Editing a nanobody against the flagellar brake protein YcgR

This site on YcgR from Thauera aminoaromatica poses a mixed chemical problem: nonpolar side chains lie among charged ones, across strands and loops. A binder must cover the greasy surface without stripping water from charges it cannot pair.

Target sequence: MAELSTPSPASPAPLDGGRGDELEKFTLRGARQILQLLQDLITHRGLITAHTGGGHSFMTAVLKVDEERGRVVLDPSPDPQANRRALAAPRLTCVTQLDGIRIQFPLVGLGEGQDKGRPALFAPLPAEMLRLQRREFYRLQVPLAHELSCLLKAEDLARKPVEVSARVIDIGAGGVAVVVPTGAAEFVIGGTLPACRLALPDGEPIELDLEVRNLNRQTQRNGTEQLRVGLRFAALPRAADTRIQRYIFKTERALNAKARGGL

Starting nanobody (VHH): QVQLVESGGGMVQPGGSLRLSCAASGFTFSTYGMSWVRRAPGKGPEWVSTISPLGGSTSYADSVKGRFTISRDNAKNTLYLQMNSLKPEDTALYYCARDLDYWDSGTFDIWGQGTQVTVSS

This is the structural model for those sequences.
């Protein structure tokens, strides 16, 4: 049964995956702006990944904005365990895209109940929403055929040095996302991995320092668990940046040519 | 081309079961709510059941609650209706429909051709 809850405190909190001061100019805090953006997500049928912490997440969507009661209505997961984790979480970090622009917002005070006899999740309207319309946040999805990898210099559970070869799944001007087997190394958000090596198809690997920005657990079809690790480039030399931008540009052109020719 | 194709209808005795399927193509199935609607001979359309885009929320007409189960498999772009304890009153042409506004009023913009369900002794 859904219960009305007191709105969350108005104090802003930085959203995951970025520096607070750099993202402030992309942060919407006006009630009208927030309502309009949520309505746009409904109109464009945006699918949302809601992160519940501990690397867990579930897919959802904004079904409705209830302006009168000051809340959003979300599609529950068909997986009851995902719903239980969401309801137990102190906050959800919701991530989606609208026409390639990254949208991110927190939801606190999530409850469950029914609206017109239909099961749903409810939360107060977010106090802020991030709308990342900067080219530098663009992430190219790396084709599997490229087999891009990054050698991570990390630590195991016993804090001993370990090298992990991680597959790169997306790459942009500011960082990469990689996948590793769960337990291959211990990663801490905010931690720095010095002297990692990013292997691009042409030339020698790029040596660079990486900072861990986010962690998401995933289960493969064969039951094997892996961890998606979002990594930021800490200090990227100009030559390395040029090579990365060239790779992105060439790959985008190749993918666009295939899409145009094949539909 | 946006298309919905129903199947699985047939003749069954009272108390029997049928499972209807609806294959969707030409649109992103997982972003739309979906509904089953039926039309009995000589009668207007009657809403039967609705399911949310990701499948977490379902609703049913009072006449079928407890007997029918709507489900979807978004990986296969397929909507289902499991019909148990069928009654002669369930005899109808069953349509699947794409629901543009399923949460509020239900606005059906695309329909299939329907599959006939006949329940008779």
């Amino acid at each position: 049964m859904a219960e009305l809850s007191t709105p969350s405190p108005a104090s802003p909190a930085p959203l995951d995956g970025g520096r607070g001061d750099e993202l402030e100019k992309f942060t919407l805090r006006g009630a009208r702006q927030i309502l309009q953006l949520l309505q746009d997500l409904i109109t464009h049928r945006g699918l949302i990944t809601a992160h519940t912490g501990g690397g867990h997440s579930f897919m959802t969507a904004v079904l409705k904005v209830d302006e009168e009661r000051g809340r959003v209505v979300l599609d529950p997961s068909p997986d009851p365990q995902a719903n239980r984790r969401a309801l137990a979480a102190p906050r959800l970090t919701c991530v989606t895209q609208l026409d390639g622009i990254r949208i991110q917002f927190p939801l606190v005070g999530l409850g469950e109940g029914q609206d017109k006899g239909r099961p749903a999740l409810f939360a107060p309207l977010p106090a802020e929403m991030l709308r990342l319309q900067r080219r530098e946040f663009y992430r190219l999805q790396v084709p599997l055929a490229h087999e891009l990898s990054c050698l991570l210099k990390a630590e195991d559970l016993a804090r001993k040095p370990v090298e992990v070869s991680a597959r790169v799944i997306d790459i942009g001007a500011g960082g990469v996302a990689v996948v590793v087997p769960t337990g291959a190394a211990e990663f801490v958000i905010g931690g720095t991995l010095p002297a990692c090596r990013l292997a691009l198809p042409d030339g020698e690997p790029i040596e660079l320092d990486l900072e861990v920005r986010n962690l998401n657990r995933q289960t493969q079809r064969n039951g094997t668990e892996q961890l998606r690790v979002g990594l930021r480039f800490a200090a990227l030399p100009r030559a390395a940046d040029t090579r990365i931008q060239r790779y992105i540009f060439k790959t985008e052109r190749a993918l666009n040519a295939k899409a145009r020719g094949g539909l | 081309q946006v298309q919905l194709v129903e199947s699985g209808g047939g003749m069954v005795q009272p108390g029997g079961s049928l499972r209807l399927s609806c294959a969707a193509s030409g649109f992103t199935f997982s972003t739309y709510g979906m509904s089953w609607v039926r039309r009995a001979p000589g009668k207007g359309p009657e809403w039967v059941s609705t399911i949310s885009p990701l499948g977490g929320s379902t609703s049913y007409a009072d006449s079928v609650k407890g007997r029918f189960t709507i489900s979807r498999d978004n990986a296969k772009n397929t909507l289902y209706l499991q019909m148990n304890s069928l009654k002669p009153e369930d005899t109808a042409l069953y349509y699947c429909a794409r629901d543009l506004d399923y949460w509020d009023s239900g606005t059906f913009d695309i329909w299939g051709q329907g599959t006939q369900v006949t329940v008779s002794s």

All structures and binding outcomes here come from computational prediction, not measurement. Residues are numbered sequentially along each chain, not by an antibody scheme. Each step edits the best binder so far, called the parent, in its binding loops, CDR1 to CDR3.

1. Q: Does binding get worse or better with Gly33Ala + Thr50Tyr + Leu100Gln + Thr107Arg?

A: Much better, the prediction says, and this becomes the parent. In CDR2, Tyr50 lies against target Arg118, where threonine had no lasting contact; an aromatic ring suits arginine's flat charged group. In CDR3, Gln100 hydrogen-bonds to target Arg45, replacing leucine's backbone hydrogen bond. Positions 33 and 107 have no stable partner before or after. The binder also shifts, bringing its Pro53 onto target Leu63. No single edit can take the credit.

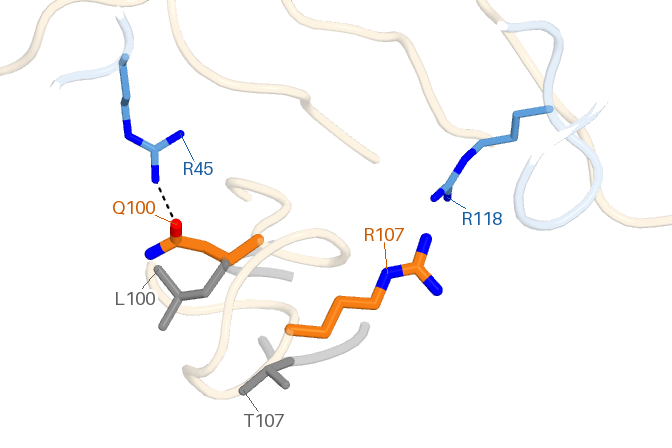
Leu100Gln and Thr107Arg with target Arg45 and Arg118, showing old side chains in gray, new ones in orange and target residues in blue. Here and below, any dashes link polar atoms that lie close in one sampled model; the text follows the consensus of the predictions, so the two can differ.

2. Q: What is the effect of Ser30Arg + Ser59Asp on binding?

A: Neutral: predicted binding is essentially unaltered, and the parent stays. In CDR1, Ser30 only grazes target Leu47, whereas arginine rests against target Glu3 and Leu47. In CDR2, Asp59 keeps serine's contact with target Arg118 and adds a salt bridge. The extra contacts bring no net gain.

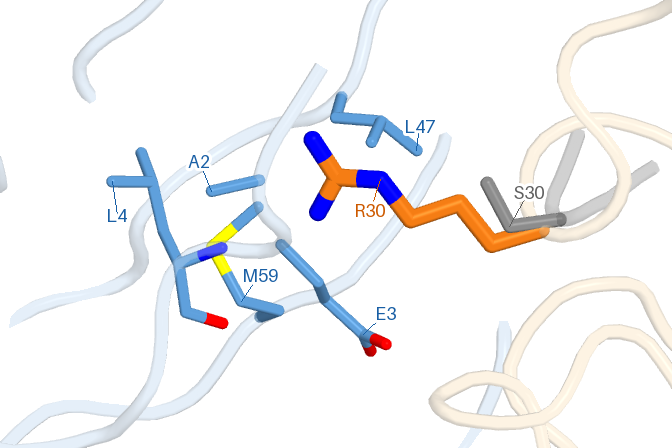
Ser30Arg with target Glu3, Leu47 and Met59.

3. Q: Does Gly55Phe + Thr58Asn + Tyr102Ile weaken or strengthen the association?

A: It greatly weakens the predicted association and is dropped. In the parent, Gly55 brushes target Asp75 and Pro78, Thr58 brushes target Pro119, and Tyr102 covers target Leu63, Lys64, Asp115 and Arg118. The variant cannot be placed reliably. Crowding at position 55 is one possible cause, but the edits are not separated.

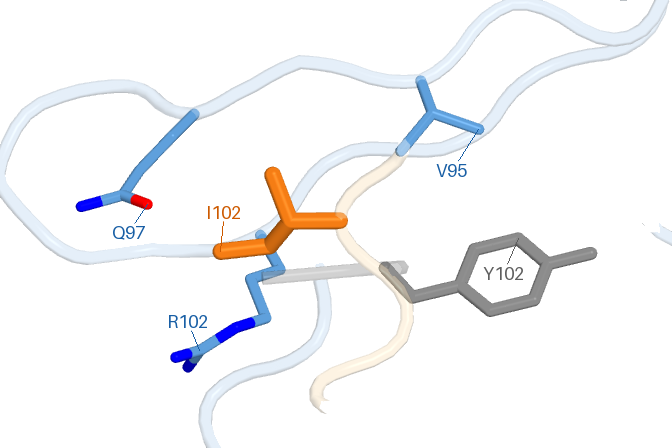
Tyr102Ile with target Val95, Gln97 and Arg102, the old binder laid onto the new pose.

4. Q: Does Ser59Asp show enhanced affinity over the parent?

A: No, predicted affinity is greatly diminished, so the parent stays. Ser59 sits against target Arg118, and an acid would seem a natural partner, yet no dependable binding arrangement emerges. The contacts do not explain why it fares so much worse alone than with Ser30Arg.

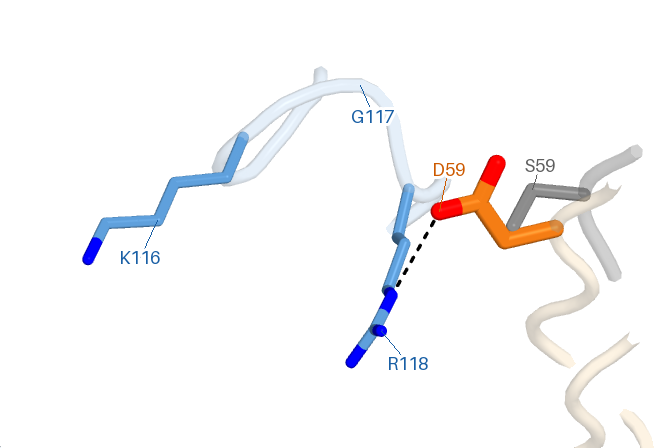
Ser59Asp with target Lys116, Gly117 and Arg118.

5. Q: Does binding get worse or better with Thr58Ile + Ser59Asp + Tyr102Leu?

A: Much better, as modelled, and all three edits carry forward. Asp59 forms a salt bridge with target Arg118, while Ile58, like threonine, only skims target Pro119. In CDR3, Leu102 gives up tyrosine's charged neighbours and settles on target Ile42 and Leu63, a good nonpolar match. Binder Asp104 gains a salt bridge with target Lys64, perhaps because tyrosine's departure makes room, and binder Ser57 loses its packing against target Pro119. Given step 4, the value of Asp59 appears to depend on the accompanying edits.

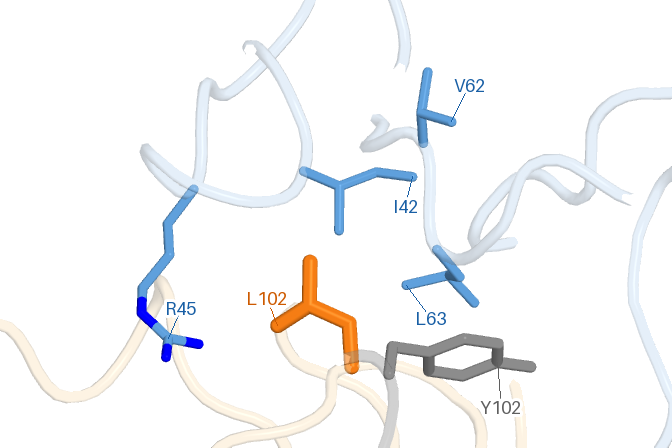
Tyr102Leu with target Ile42, Arg45, Val62 and Leu63, the old binder laid onto the new pose.

6. Q: How does Ala33Ser + Ile58Thr + Gln100Leu affect binding?

A: Very unfavourably: predicted binding suffers badly, and the parent stays. In the parent, Ala33 has no regular target partner, Ile58 skims target Pro119, and Gln100 makes a backbone hydrogen bond to target Arg45. The variant has no trustworthy placement, so its contacts cannot identify the cause.

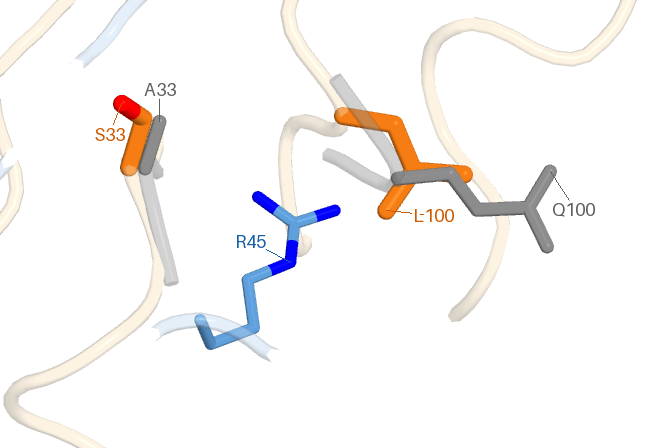
Gln100Leu and Ala33Ser with target Arg45.

7. Q: Does Arg107Lys weaken or strengthen the association?

A: It is predicted to do neither, and the parent is kept. The edit preserves a positive charge at a CDR3 position where neither side chain steadily touches the target. Binder Trp103 loses its packing against target Asp115 at no apparent cost.

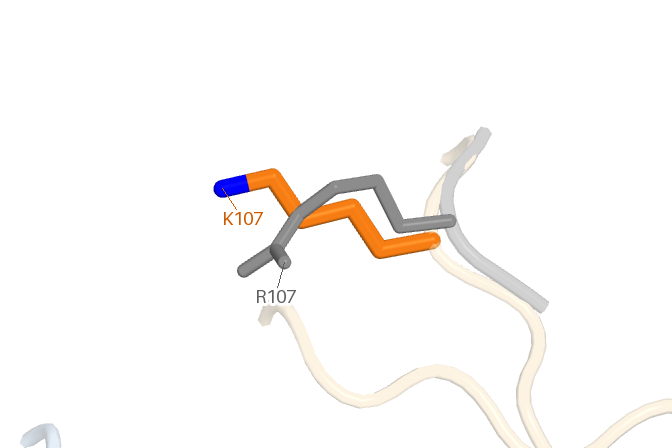
Arg107Lys, with no target residue close enough to be drawn.

8. Q: Does Ala33Asp + Ile58Thr + Gln100Leu show enhanced affinity over the parent?

A: No, computed affinity is sharply diminished, and the edits are discarded. The parent's light touch on target Pro119 and backbone bond to target Arg45 give way to an uncertain placement. Aspartate at 33 fares like serine, which casts suspicion on the shared edits without clearing position 33.

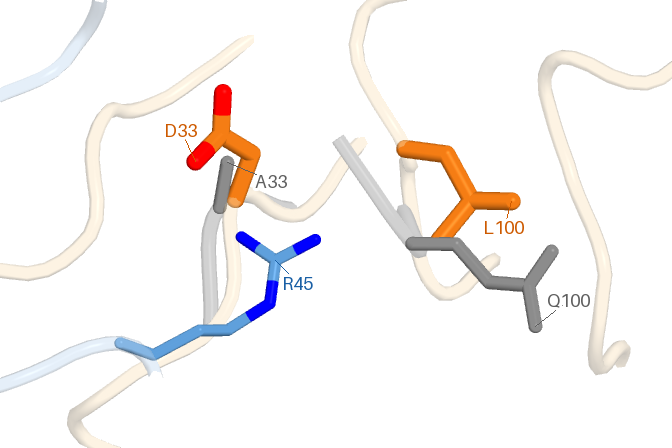
Gln100Leu and Ala33Asp with target Arg45.

9. Q: Does binding get worse or better with Ser52Lys?

A: Much worse, by prediction, so serine stays. Ser52 in CDR2 hydrogen-bonds to target Asp75. Lysine could in principle pair with that acid, but the variant finds no convincing fit. The likely inference is that this spot accommodates a short hydroxyl group and has little room for a long charged chain.

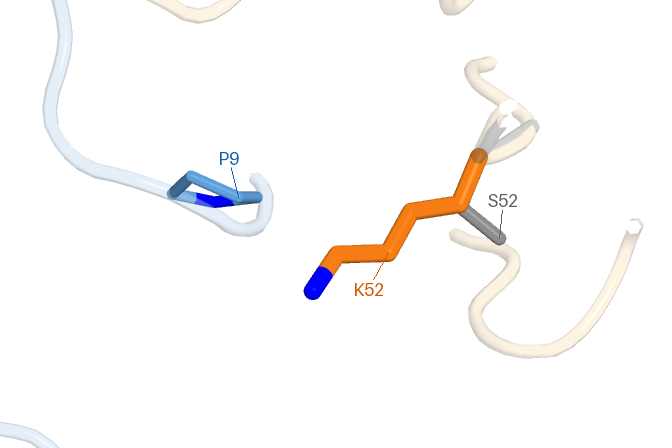
Ser52Lys with target Pro9, the old binder laid onto the new pose.

10. Q: What is the effect of Ala33Gln + Ile58Thr + Gln100Leu on binding?

A: Unfavourable: modelled binding suffers greatly, and the parent stands. Position 33 still lacks a stable partner, Thr58 skims target Pro119, and Leu100 keeps the backbone bond to target Arg45. Binder Gly56 loses its backbone hydrogen bond to target Asp75. Meanwhile, binder Thr31 and Trp103 gain hydrogen bonds to target Arg45 and Asp115 respectively, and binder Asp104 gains a salt bridge to target Lys116. The lost bond may matter, but these contacts do not readily explain so large a decline.

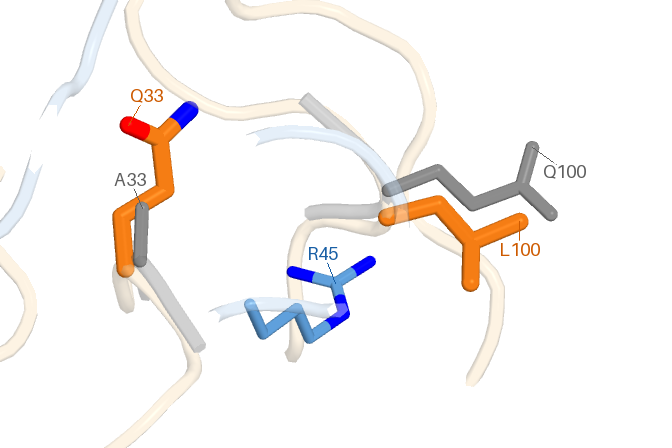
Gln100Leu and Ala33Gln with target Arg45.

11. Q: Does Ser105Thr + Arg107Lys weaken or strengthen the association?

A: It slightly strengthens the predicted association and becomes the parent. Thr105 in CDR3 keeps serine's hydrogen bond to target Arg118, and position 107 remains without lasting contact. Since Arg107Lys alone is neutral, threonine is the likelier contributor, perhaps because its branched side chain steadies the loop.

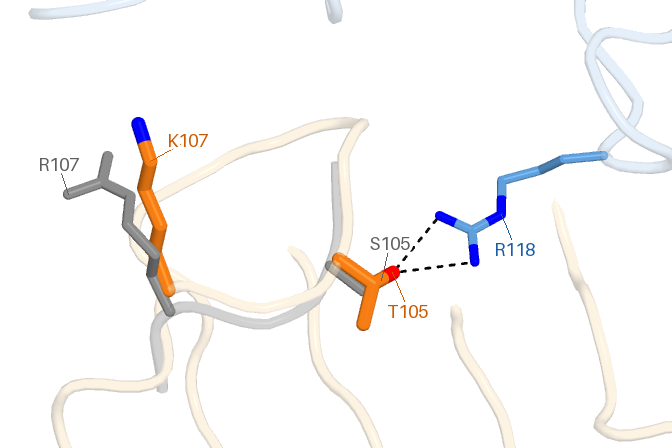
Ser105Thr and Arg107Lys with target Arg118.

12. Q: Does Leu102Ala show enhanced affinity over the parent?

A: No, expected affinity is comparable, and leucine is retained. Alanine still touches target Leu63 but no longer reaches target Ile42, while binder Leu54 gains contact with target Asp75. The reach to Ile42 therefore seems dispensable here.

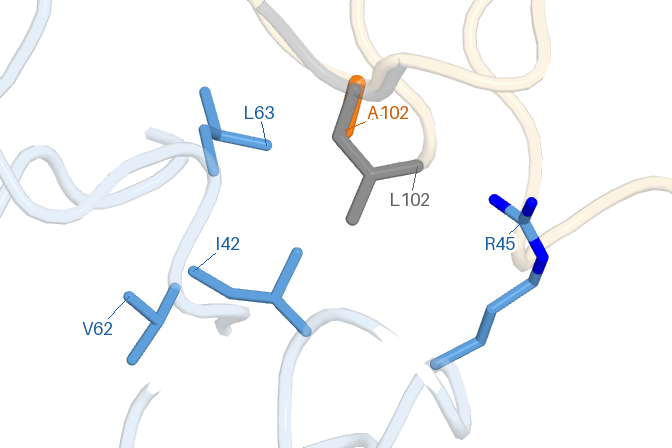
Leu102Ala with target Ile42, Arg45, Val62 and Leu63.

13. Q: Does binding get worse or better with Gln100Leu + Thr105Ser + Lys107Arg?

A: Worse, as computed, so the parent stays. Leu100 keeps the backbone bond to target Arg45, Ser105 keeps the hydrogen bond to target Arg118, and position 107 remains unengaged. Binder Trp103 even gains a hydrogen bond to target Asp115, so the contacts leave the decline unexplained. Two edits merely undo the slight gain of step 11, suggesting that leucine beside the charged Arg45 carries its own cost.

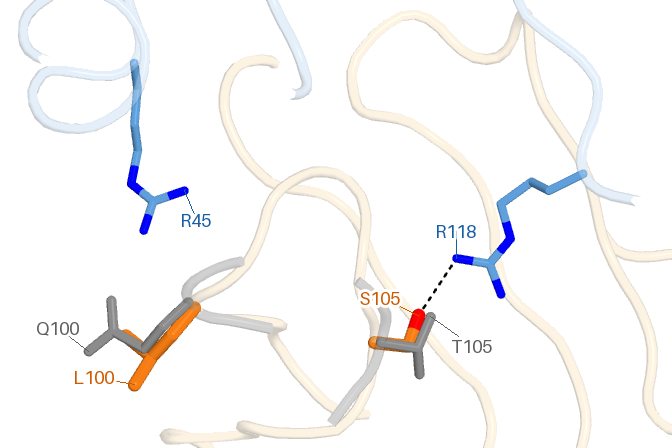
Gln100Leu and Thr105Ser with target Arg45 and Arg118.

14. Q: How does Gln100Asp affect binding?

A: The effect is neutral: predicted binding is about the same, and glutamine stays. Asp100 retains the backbone bond to target Arg45 and adds a salt bridge with it. Binder Ser30 gains a hydrogen bond to target Glu3, and binder Ala75 meets target Ser5. The cost of taking water from the charges may offset their attraction.

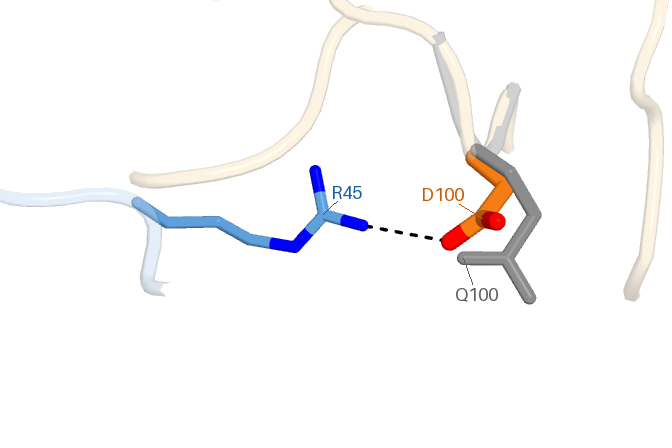
Gln100Asp with target Arg45.

The best design overall comes from step 11 and carries Gly33Ala + Thr50Tyr + Thr58Ile + Ser59Asp + Leu100Gln + Tyr102Leu + Ser105Thr + Thr107Lys. It is predicted to bind far better than the starting nanobody, with a confidently modelled interface.

Final sequence: QVQLVESGGGMVQPGGSLRLSCAASGFTFSTYAMSWVRRAPGKGPEWVSYISPLGGSIDYADSVKGRFTISRDNAKNTLYLQMNSLKPEDTALYYCARDQDLWDTGKFDIWGQGTQVTVSS

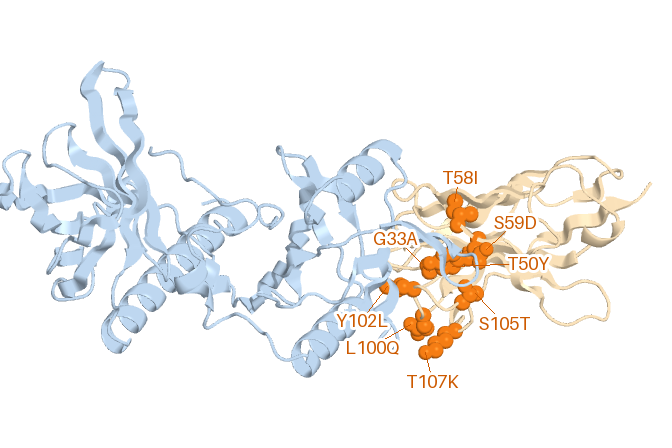
The whole final complex, with the target pale blue, the binder pale orange and side chains that differ from the start as orange spheres.

The predictions favour a nonpolar centre with polar partners around it. Binder Leu54 covers target Leu47, Met59 and Thr60, while binder Trp103 spans target Leu63, Lys64, Val73, Arg118 and Ala120; neither is edited, so their importance is inferred from contacts. Binder Pro53 and Leu102 also meet target Leu63, and alanine serves about as well at 102.

Around target Arg118, the favoured binder offers an aromatic ring at 50, a hydroxyl at 105 and an acid at 59, the last accompanied by Ile58 and Leu102. Target Asp75 takes hydrogen bonds from the binder's small Ser52 and nearby backbone, and target Lys64 pairs with binder Asp104. Target Arg45, flanked by binder Thr31 and Tyr32, accepts glutamine or aspartate at 100.

The predictions argue against lysine at 52, Ser59Asp on its own, Gly55Phe + Thr58Asn + Tyr102Ile, and probably leucine at 100, especially when combined with Ile58Thr and replacement of Ala33. An added salt bridge is not in itself a reason to expect tighter binding.